# Recognition of SdhE by an antibody Fv

The target is SdhE from Rhodobacterales, an assembly factor that helps attach FAD to succinate dehydrogenase. The site is largely helical and mixes aliphatic side chains with acidic and basic ones.

Target sequence: MSGIPYDQLKETPGAHAGETPEHRVKRLAMRSMRRGIKEMDIILTRYADDHLEDMSADELDLYEALLGENDQDLYQWVSGQQDAPEALSELISRIANHMQSR

Starting Fv: VH: QVQLQESGPGLVKPSETLSLTCTVSGYTIRRGDTWGWIRQPPGKGLEWIGSIFSSRIIDYNPSLKTRVTISVDTSKNQFSLKLSSVTAADTAVYYCARGEYLLSGVYLKLTPFFDIWGQGTMVTVSS VL: QSALTQPPSASGSPGQSVTISCTGTSSVDISGLAVSWYQQHPGKAPKLMIYEVSIRPSGVPDRFSGSKSGNTASLTVSGLQAEDEADYYCSSSVNSSYVVFGGGTKLTVL

The two are predicted to dock like this:
Amino acid sequence: MSGIPYDQLKETPGAHAGETPEHRVKRLAMRSMRRGIKEMDIILTRYADDHLEDMSADELDLYEALLGENDQDLYQWVSGQQDAPEALSELISRIANHMQSR
Amino acid sequence: QVQLQESGPGLVKPSETLSLTCTVSGYTIRRGDTWGWIRQPPGKGLEWIGSIFSSRIIDYNPSLKTRVTISVDTSKNQFSLKLSSVTAADTAVYYCARGEYLLSGVYLKLTPFFDIWGQGTMVTVSS
Amino acid sequence: QSALTQPPSASGSPGQSVTISCTGTSSVDISGLAVSWYQQHPGKAPKLMIYEVSIRPSGVPDRFSGSKSGNTASLTVSGLQAEDEADYYCSSSVNSSYVVFGGGTKLTVL
Repeated sequence: MSGIPYDQLKETPGAHAGETPEHRVKRLAMRSMRRGIKEMDIILTRYADDHLEDMSADELDLYEALLGENDQDLYQWVSGQQDAPEALSELISRIANHMQSR
Repeated sequence: QVQLQESGPGLVKPSETLSLTCTVSGYTIRRGDTWGWIRQPPGKGLEWIGSIFSSRIIDYNPSLKTRVTISVDTSKNQFSLKLSSVTAADTAVYYCARGEYLLSGVYLKLTPFFDIWGQGTMVTVSS
Repeated sequence: QSALTQPPSASGSPGQSVTISCTGTSSVDISGLAVSWYQQHPGKAPKLMIYEVSIRPSGVPDRFSGSKSGNTASLTVSGLQAEDEADYYCSSSVNSSYVVFGGGTKLTVL
């Protein structure tokens, strides 16, 4: 893709360059299932199994950012023991609600 | 609605492998589900054997860990227990069960509870 | 030997209340953990009566209630009826992984 401004690509390092949407979904599914604490294994596996394939590119970007967070922080946010960062608050709410209404 | 039914031989000889299957009906086994095995020797209490999460992550009772295998067969909507090198001490009623969780925010850990149980199957270990 | 201690028996007359305790041992502290309770009639599978310390599943009568204070959980059966005669087990976990049951309490309705 000649012509794409270089600065628009620098936020996505070459490790993910050329990744298809299908490969991205599989990669994020794997990251959802392999967490550092069992609580987050359970919670994120359940959410990803039901939602990941239906996420838009923007939703996948936000979900990928969430997967980059520390697992103890994620659990405290999802369980409601601590407030989530504003940028993740609605997604954290959807994840928590999914655990109870699945 | 969701129903669990244990099946397998009721009599097993010492030193052989006990093999049981739990058939799930009214529900399709999903990634993210937890399935457990619990046993009860005659006249005694409940003993958790182990649980399997996501068809791959297995926790076993430490006292049985070296002899026990739990697996899931999603194509048959079943999960299974194998217990090797059995003795008379393994004589018990064996239950399969579905593990579930509530994300309440009140407790610091997710603690499973078993909301659906099979009716149990008696396995006698005898020569 | 159970990781959770229950009295081996409890009894009450019809219409009375009875409370069954479930106490963590030195190796299992339940003060920060959820607890569940199971009823088992002779020859039958266990039935979940209480989960998350105090929540009743649909279909369990409201005369069954649960609580926890410190390292001791309690199941209270009020308005005792003959069909409440059964074995009762508490349960919790260690490290979110290992499920433990109490030794069981035989409840007799006199």

All structures and outcomes here are computed predictions, and none comes from experiment. HC and LC mark the antibody's heavy and light chains, each numbered sequentially, and SdhE marks target residues. Each design is made from, and compared with, the best so far, called the baseline.

## HC Arg31Ser and HC Leu103Tyr

HC Arg31 rests against SdhE Met33, while HC Leu103, in CDR-H3, nestles among SdhE Ile43, Val78, Ser79, Ala96 and Met99. With serine and tyrosine in their places, predicted binding is greatly reduced. The Fv cannot be placed reliably. Tyrosine may crowd this mostly nonpolar pocket, though either replacement could be responsible.

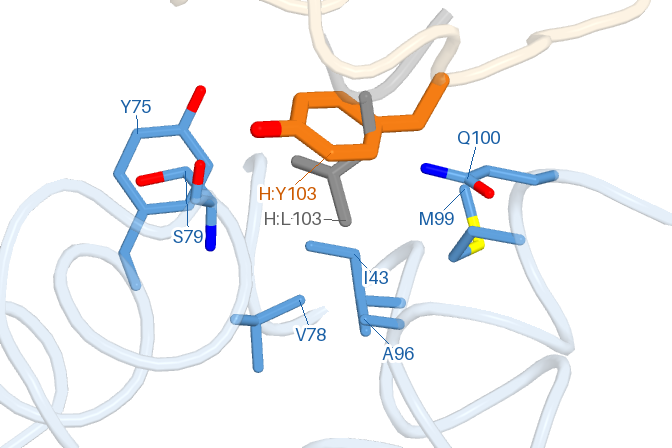
HC Leu103Tyr near SdhE Ile43, Val78 and Met99, with the old side chain gray, the new one orange and target residues blue. Here and below, any dashes link polar atoms that lie close in one sampled model; the discussion ignores those that don't recur across predictions.

## HC Leu102Phe and HC Leu103Thr

Phenylalanine replaces HC Leu102, which touches SdhE Gln100, and threonine replaces the pocket leucine. Predicted binding is sharply reduced, leaving no trustworthy arrangement. Smaller, more polar threonine may fill the pocket poorly, but its effect is not isolated.

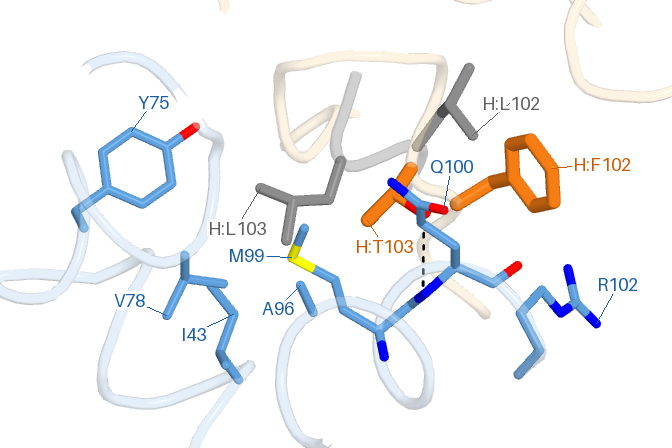
HC Leu103Thr and Leu102Phe with SdhE Ile43, Met99 and Gln100.

## HC Tyr101Ser and HC Leu102Asn

HC Tyr101 and Leu102, which lie against SdhE Ile42 and Gln100 respectively, both become small polar residues. The result is a large reduction in predicted binding. The new contacts are uncertain, although lost nonpolar surface is a plausible cause.

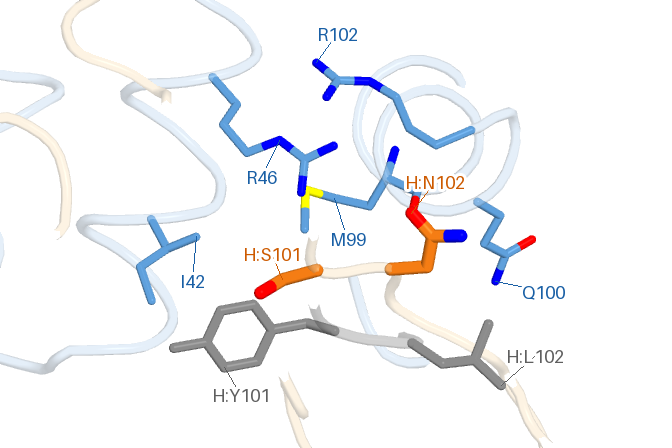
HC Tyr101Ser and Leu102Asn with SdhE Ile42 and Gln100.

## HC Tyr101His

Here the only replacement is histidine for the tyrosine beside SdhE Ile42. Predicted binding is reduced. Histidine keeps that contact and forms a backbone hydrogen bond to SdhE Arg46, but HC Leu103 loses SdhE Met99. A more polar ring probably suits this spot less well.

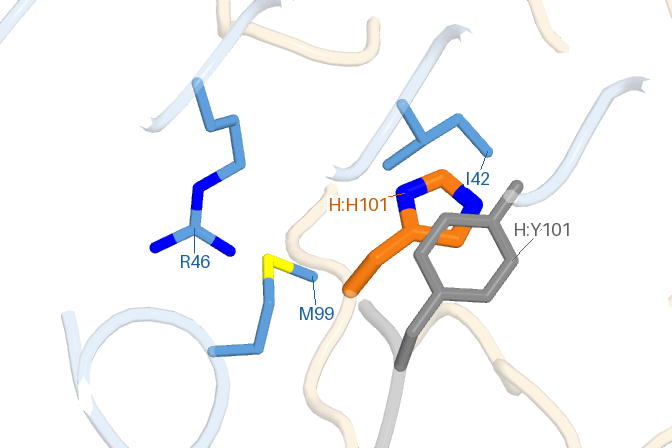
HC Tyr101His beside SdhE Ile42, Arg46 and Met99.

## HC Leu103Pro and LC Ser97Arg

The pocket leucine becomes proline, and LC Ser97, which grazes SdhE Lys38, becomes arginine. Predicted binding is greatly reduced, and no dependable complex emerges. Proline may distort CDR-H3, arginine may repel the lysine, or both.

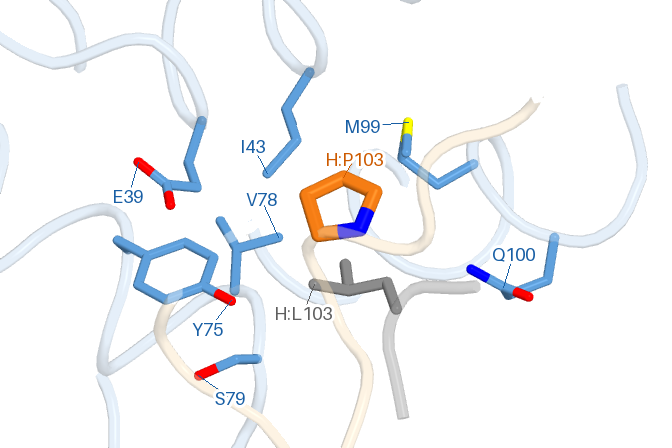
HC Leu103Pro, laid onto the earlier design's pose, with SdhE Ile43, Val78 and Met99.

## HC Phe53Lys and HC Ser54Asp

In CDR-H2, HC Phe53 covers SdhE Asp41, Ile42 and Thr45, and HC Ser54 just reaches that threonine. Making them lysine and aspartate reduces predicted binding severely. The geometry is unresolved, but burying charge where a ring met isoleucine is likely to be costly.

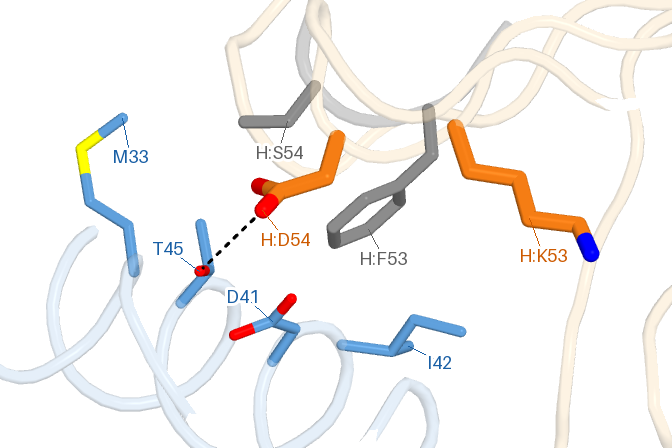
HC Phe53Lys and Ser54Asp with SdhE Asp41, Ile42 and Thr45.

## HC Arg30Phe and HC Glu100Asp

HC Arg30 forms a salt bridge with SdhE Asp50 but sits near the like charge of SdhE Arg102, while HC Glu100 pairs with SdhE Arg46. Phenylalanine and aspartate leave predicted binding essentially unchanged, so the baseline stands. The aspartate preserves its bridge, and the ring meets SdhE Asp49 and Arg102. New packing and relieved repulsion may offset the lost ion pair.

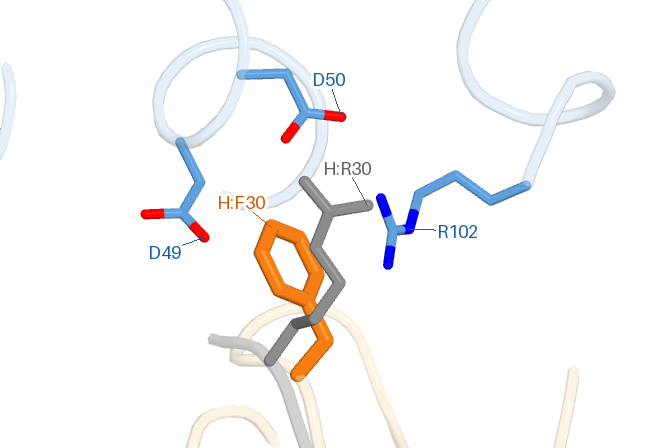
HC Arg30Phe with SdhE Asp49, Asp50 and Arg102.

## HC Ile57His

Histidine replaces a CDR-H2 isoleucine lying against SdhE Asp41. Predicted binding is improved, and this design becomes the baseline. Histidine retains the contact and adds a hydrogen bond, probably giving the aspartate a polar partner that a hydrocarbon cannot supply. HC Arg31 also gains contact with SdhE Asp49.

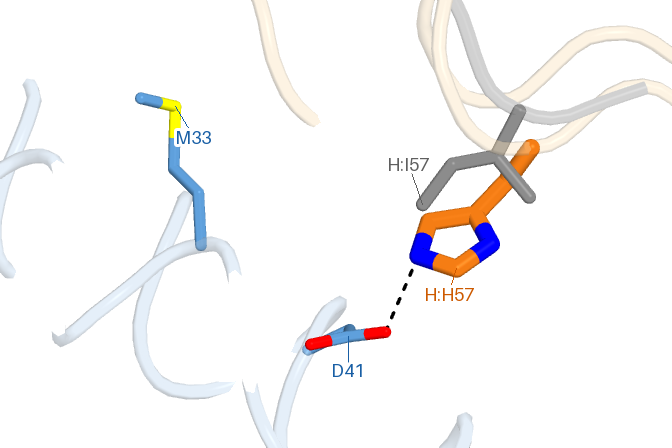
HC Ile57His with SdhE Met33 and Asp41.

## HC Asp59Glu and HC Tyr101Phe

HC Asp59, paired with SdhE Lys38, lengthens to glutamate, and HC Tyr101, touching SdhE Ile42 and Met99, loses its hydroxyl. Together they improve predicted binding, and both are carried forward. Phenylalanine stays against SdhE Ile42. Glutamate holds no lasting contact, but HC His57 and the HC Leu110 backbone now engage SdhE Lys38. The less polar ring may help, although the credit cannot be divided.

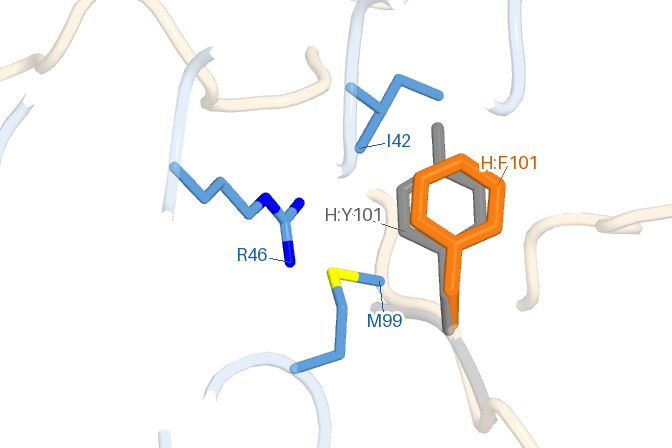
HC Tyr101Phe beside SdhE Ile42, Arg46 and Met99.

## HC Gly105Leu and HC Pro112Leu

In CDR-H3, HC Gly105 shares a main-chain hydrogen bond with SdhE Ser79, whereas HC Pro112 has no persistent target partner. With leucine at both, predicted binding is improved, giving a new baseline. HC Leu105 reaches SdhE Gln100, HC Leu112 stays uninvolved, and HC Glu59 now pairs with SdhE Lys38. Added packing or a reshaped loop may outweigh the backbone hydrogen bonds lost.

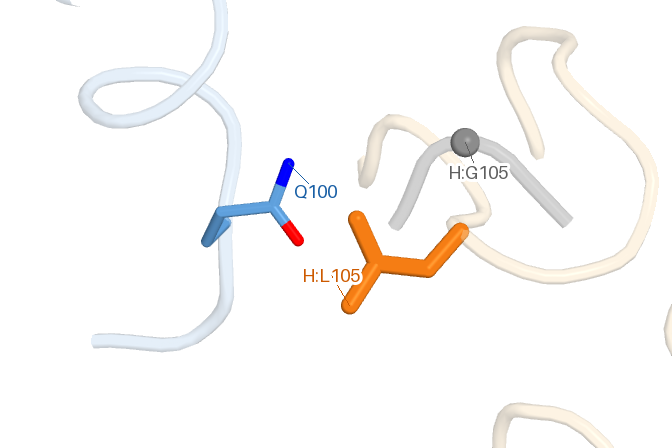
HC Gly105Leu beside SdhE Gln100, with the old binder laid onto the new pose.

## HC Ser54Pro

Proline replaces a serine that now only brushes SdhE Asp41. The design shows reduced predicted binding. Although proline meets SdhE Ile42 and Thr45, HC His57 loses SdhE Lys38, and the salt bridge to SdhE Asp49 passes from HC Arg31 to HC Arg30. A constrained backbone may unsettle its neighbours.

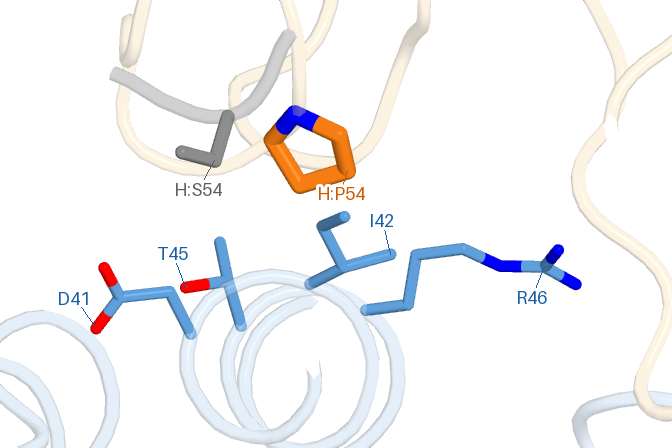
HC Ser54Pro with SdhE Asp41, Ile42 and Thr45.

## HC Ser54Leu and HC Phe101Val

The same serine becomes leucine, and valine replaces HC Phe101, which touches SdhE Ile42 and bonds through its backbone to SdhE Arg46. Predicted binding is about the same, and neither replacement is kept. Leucine finds no stable partner, and valine retains only the backbone bond, suggesting that a ring is dispensable here.

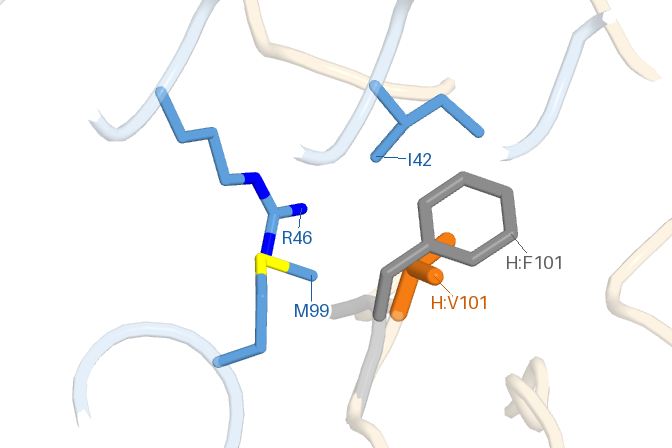
HC Phe101Val beside SdhE Ile42, Arg46 and Met99.

## HC Leu102Gly and HC Leu110Thr

HC Leu102 contacts SdhE Gln100, and HC Leu110 spans SdhE Glu39, Ile42 and Ile43, with a backbone bond to SdhE Tyr75. Trimming them to glycine and threonine greatly reduces predicted binding. Glycine loses contact, and threonine touches only the tyrosine. Lost hydrophobic burial at either position, or both, is the likely cause.

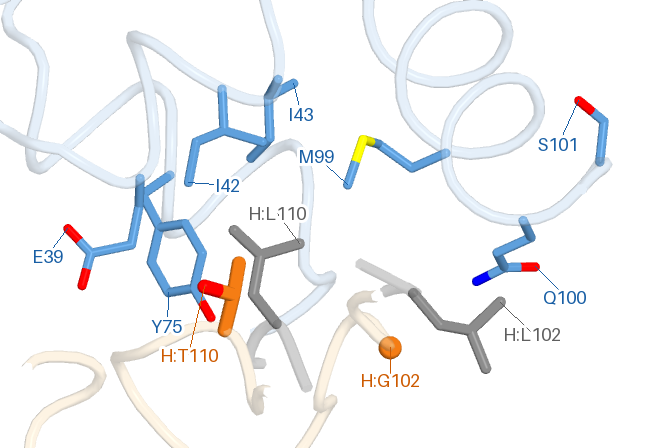
HC Leu110Thr and Leu102Gly with SdhE Ile42, Ile43, Tyr75 and Gln100.

## HC Phe101Trp

The ring against SdhE Ile42 grows into an indole. Predicted binding is effectively unchanged, and phenylalanine stays. Tryptophan keeps the existing contacts and reaches SdhE Lys38, which trades a hydrogen bond with LC Ser97 for one with the LC Ser96 backbone. Extra bulk seems tolerated but unrewarded.

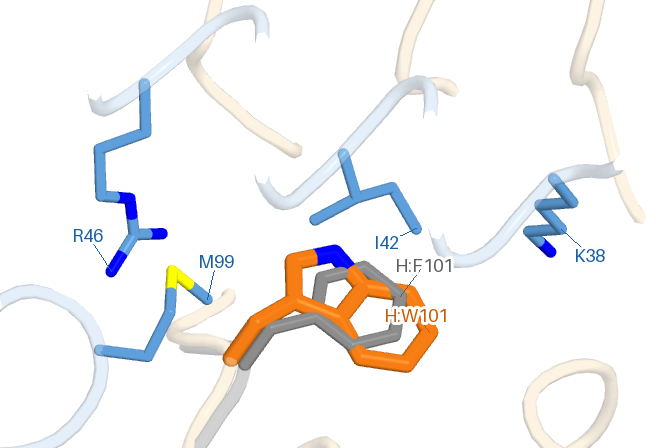
HC Phe101Trp with SdhE Lys38, Ile42 and Arg46.

## HC Arg31Ser and HC Leu112Glu

Serine replaces HC Arg31, which leans on SdhE Met33 and forms a salt bridge with SdhE Asp49, while glutamate replaces the noncontacting HC Leu112. Predicted binding is reduced. Serine offers only a hydrogen bond to the aspartate, and glutamate finds no target partner. Either the lost arginine contacts or the new charge could explain this.

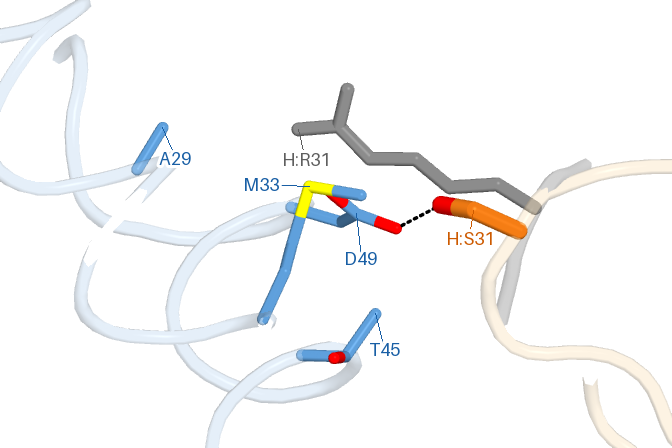
HC Arg31Ser with SdhE Met33 and Asp49.

## HC Lys109Met

HC Lys109 makes only glancing contact with SdhE Tyr75 and Ser79. Methionine in its place reduces predicted binding. Its contacts are equally faint and do not explain the result. The effect may be indirect, since HC Glu59 loses its bridge to SdhE Lys38 and LC Ser96 its hydrogen bond to SdhE Glu39.

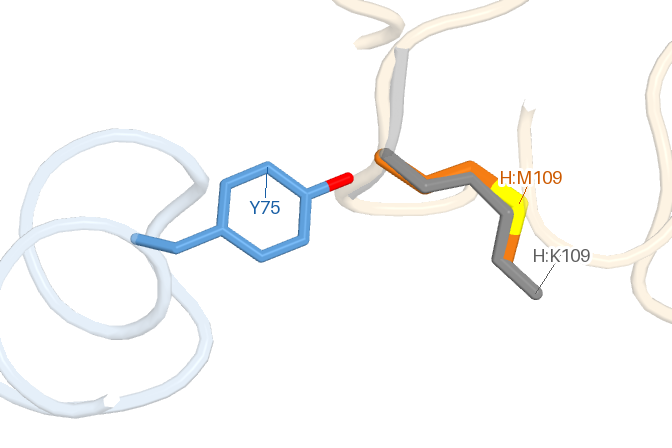
HC Lys109Met beside SdhE Tyr75.

## HC Leu105Phe and HC Leu108Tyr

Aromatic residues replace HC Leu105, against SdhE Gln100, and HC Leu108, against SdhE Gln81. A reduction in predicted binding follows. Both keep their partners, with phenylalanine adding SdhE Ala96 and tyrosine adding SdhE Ser79 and Gly80, but HC Arg31 loses its packing with SdhE Asp49. The larger rings may shift the overall fit.

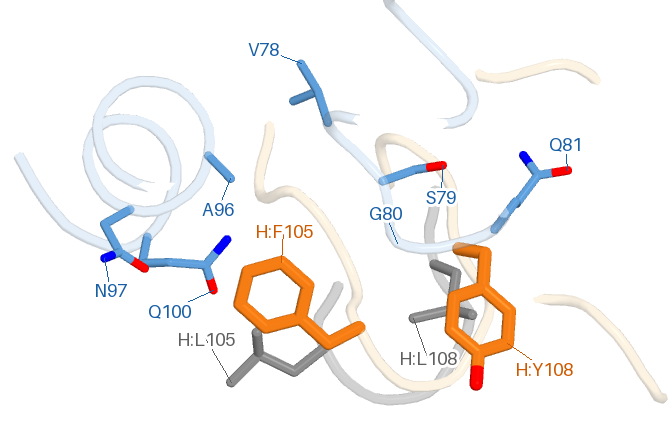
HC Leu108Tyr and Leu105Phe with SdhE Ser79, Gln81, Ala96 and Gln100.

## HC His57Phe and LC Tyr51Pro

HC His57, which touches SdhE Lys38 and hydrogen-bonds to SdhE Asp41, becomes phenylalanine. LC Tyr51, a framework residue without sustained target contact, becomes proline. Predicted binding is reduced. Phenylalanine lies along SdhE Ile37, Lys38 and Asp41 without the hydrogen bond, and HC Glu59 loses its salt bridge. These losses may matter, as may a disturbed framework.

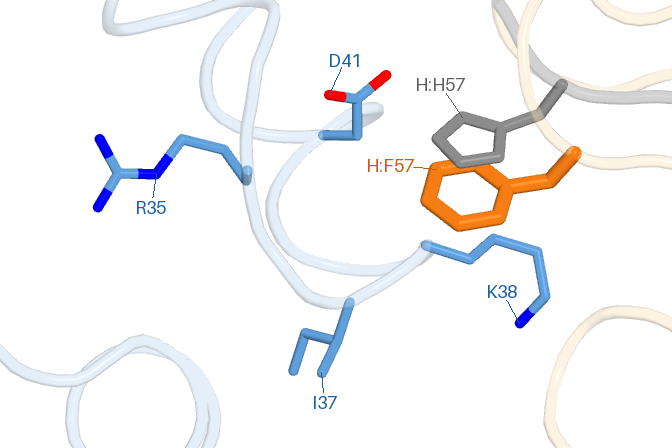
HC His57Phe with SdhE Ile37, Lys38 and Asp41.

## What SdhE asks of a binder

The best design carries HC Ile57His, Asp59Glu, Tyr101Phe, Gly105Leu and Pro112Leu. Its predicted binding is greatly improved over the start, and its interface is modelled with confidence.

Final Fv: VH: QVQLQESGPGLVKPSETLSLTCTVSGYTIRRGDTWGWIRQPPGKGLEWIGSIFSSRHIEYNPSLKTRVTISVDTSKNQFSLKLSSVTAADTAVYYCARGEFLLSLVYLKLTLFFDIWGQGTMVTVSS VL: QSALTQPPSASGSPGQSVTISCTGTSSVDISGLAVSWYQQHPGKAPKLMIYEVSIRPSGVPDRFSGSKSGNTASLTVSGLQAEDEADYYCSSSVNSSYVVFGGGTKLTVL

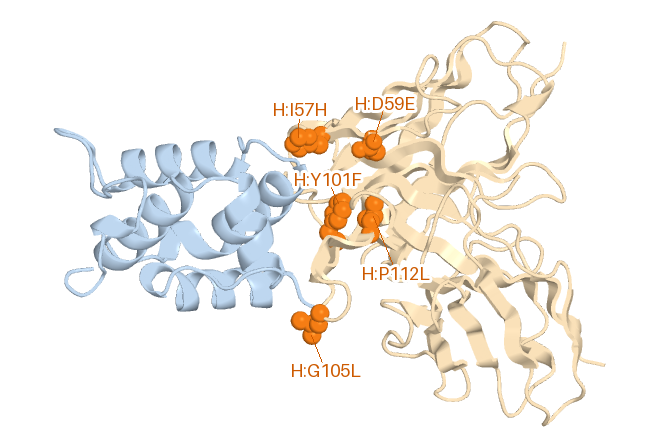
The final complex, with SdhE pale blue, the Fv pale orange and side chains that differ from the start as orange spheres.

The predictions favor a leucine-rich CDR-H3: HC Leu103 among SdhE Val78, Ala96 and Met99, HC Leu110 across SdhE Ile42 and Ile43, HC Leu102 and Leu105 against SdhE Gln100, and HC Leu108 at SdhE Gln81. Beside SdhE Ile42, they favor keeping HC Phe53 and a nonpolar residue at HC position 101, where size seems to matter little.

Around this core, they favor complementary polar partners: HC His57 for SdhE Asp41, HC Arg31 for SdhE Asp49, and acids at HC positions 59 and 100 for SdhE Lys38 and Arg46. HC Lys109 is preferred to methionine despite its faint contacts.

They disfavor small or polar residues in the core, aromatic rings in place of its leucines, and proline at HC position 54. Much of this evidence comes from paired replacements, so it supports the overall pattern more firmly than any single position.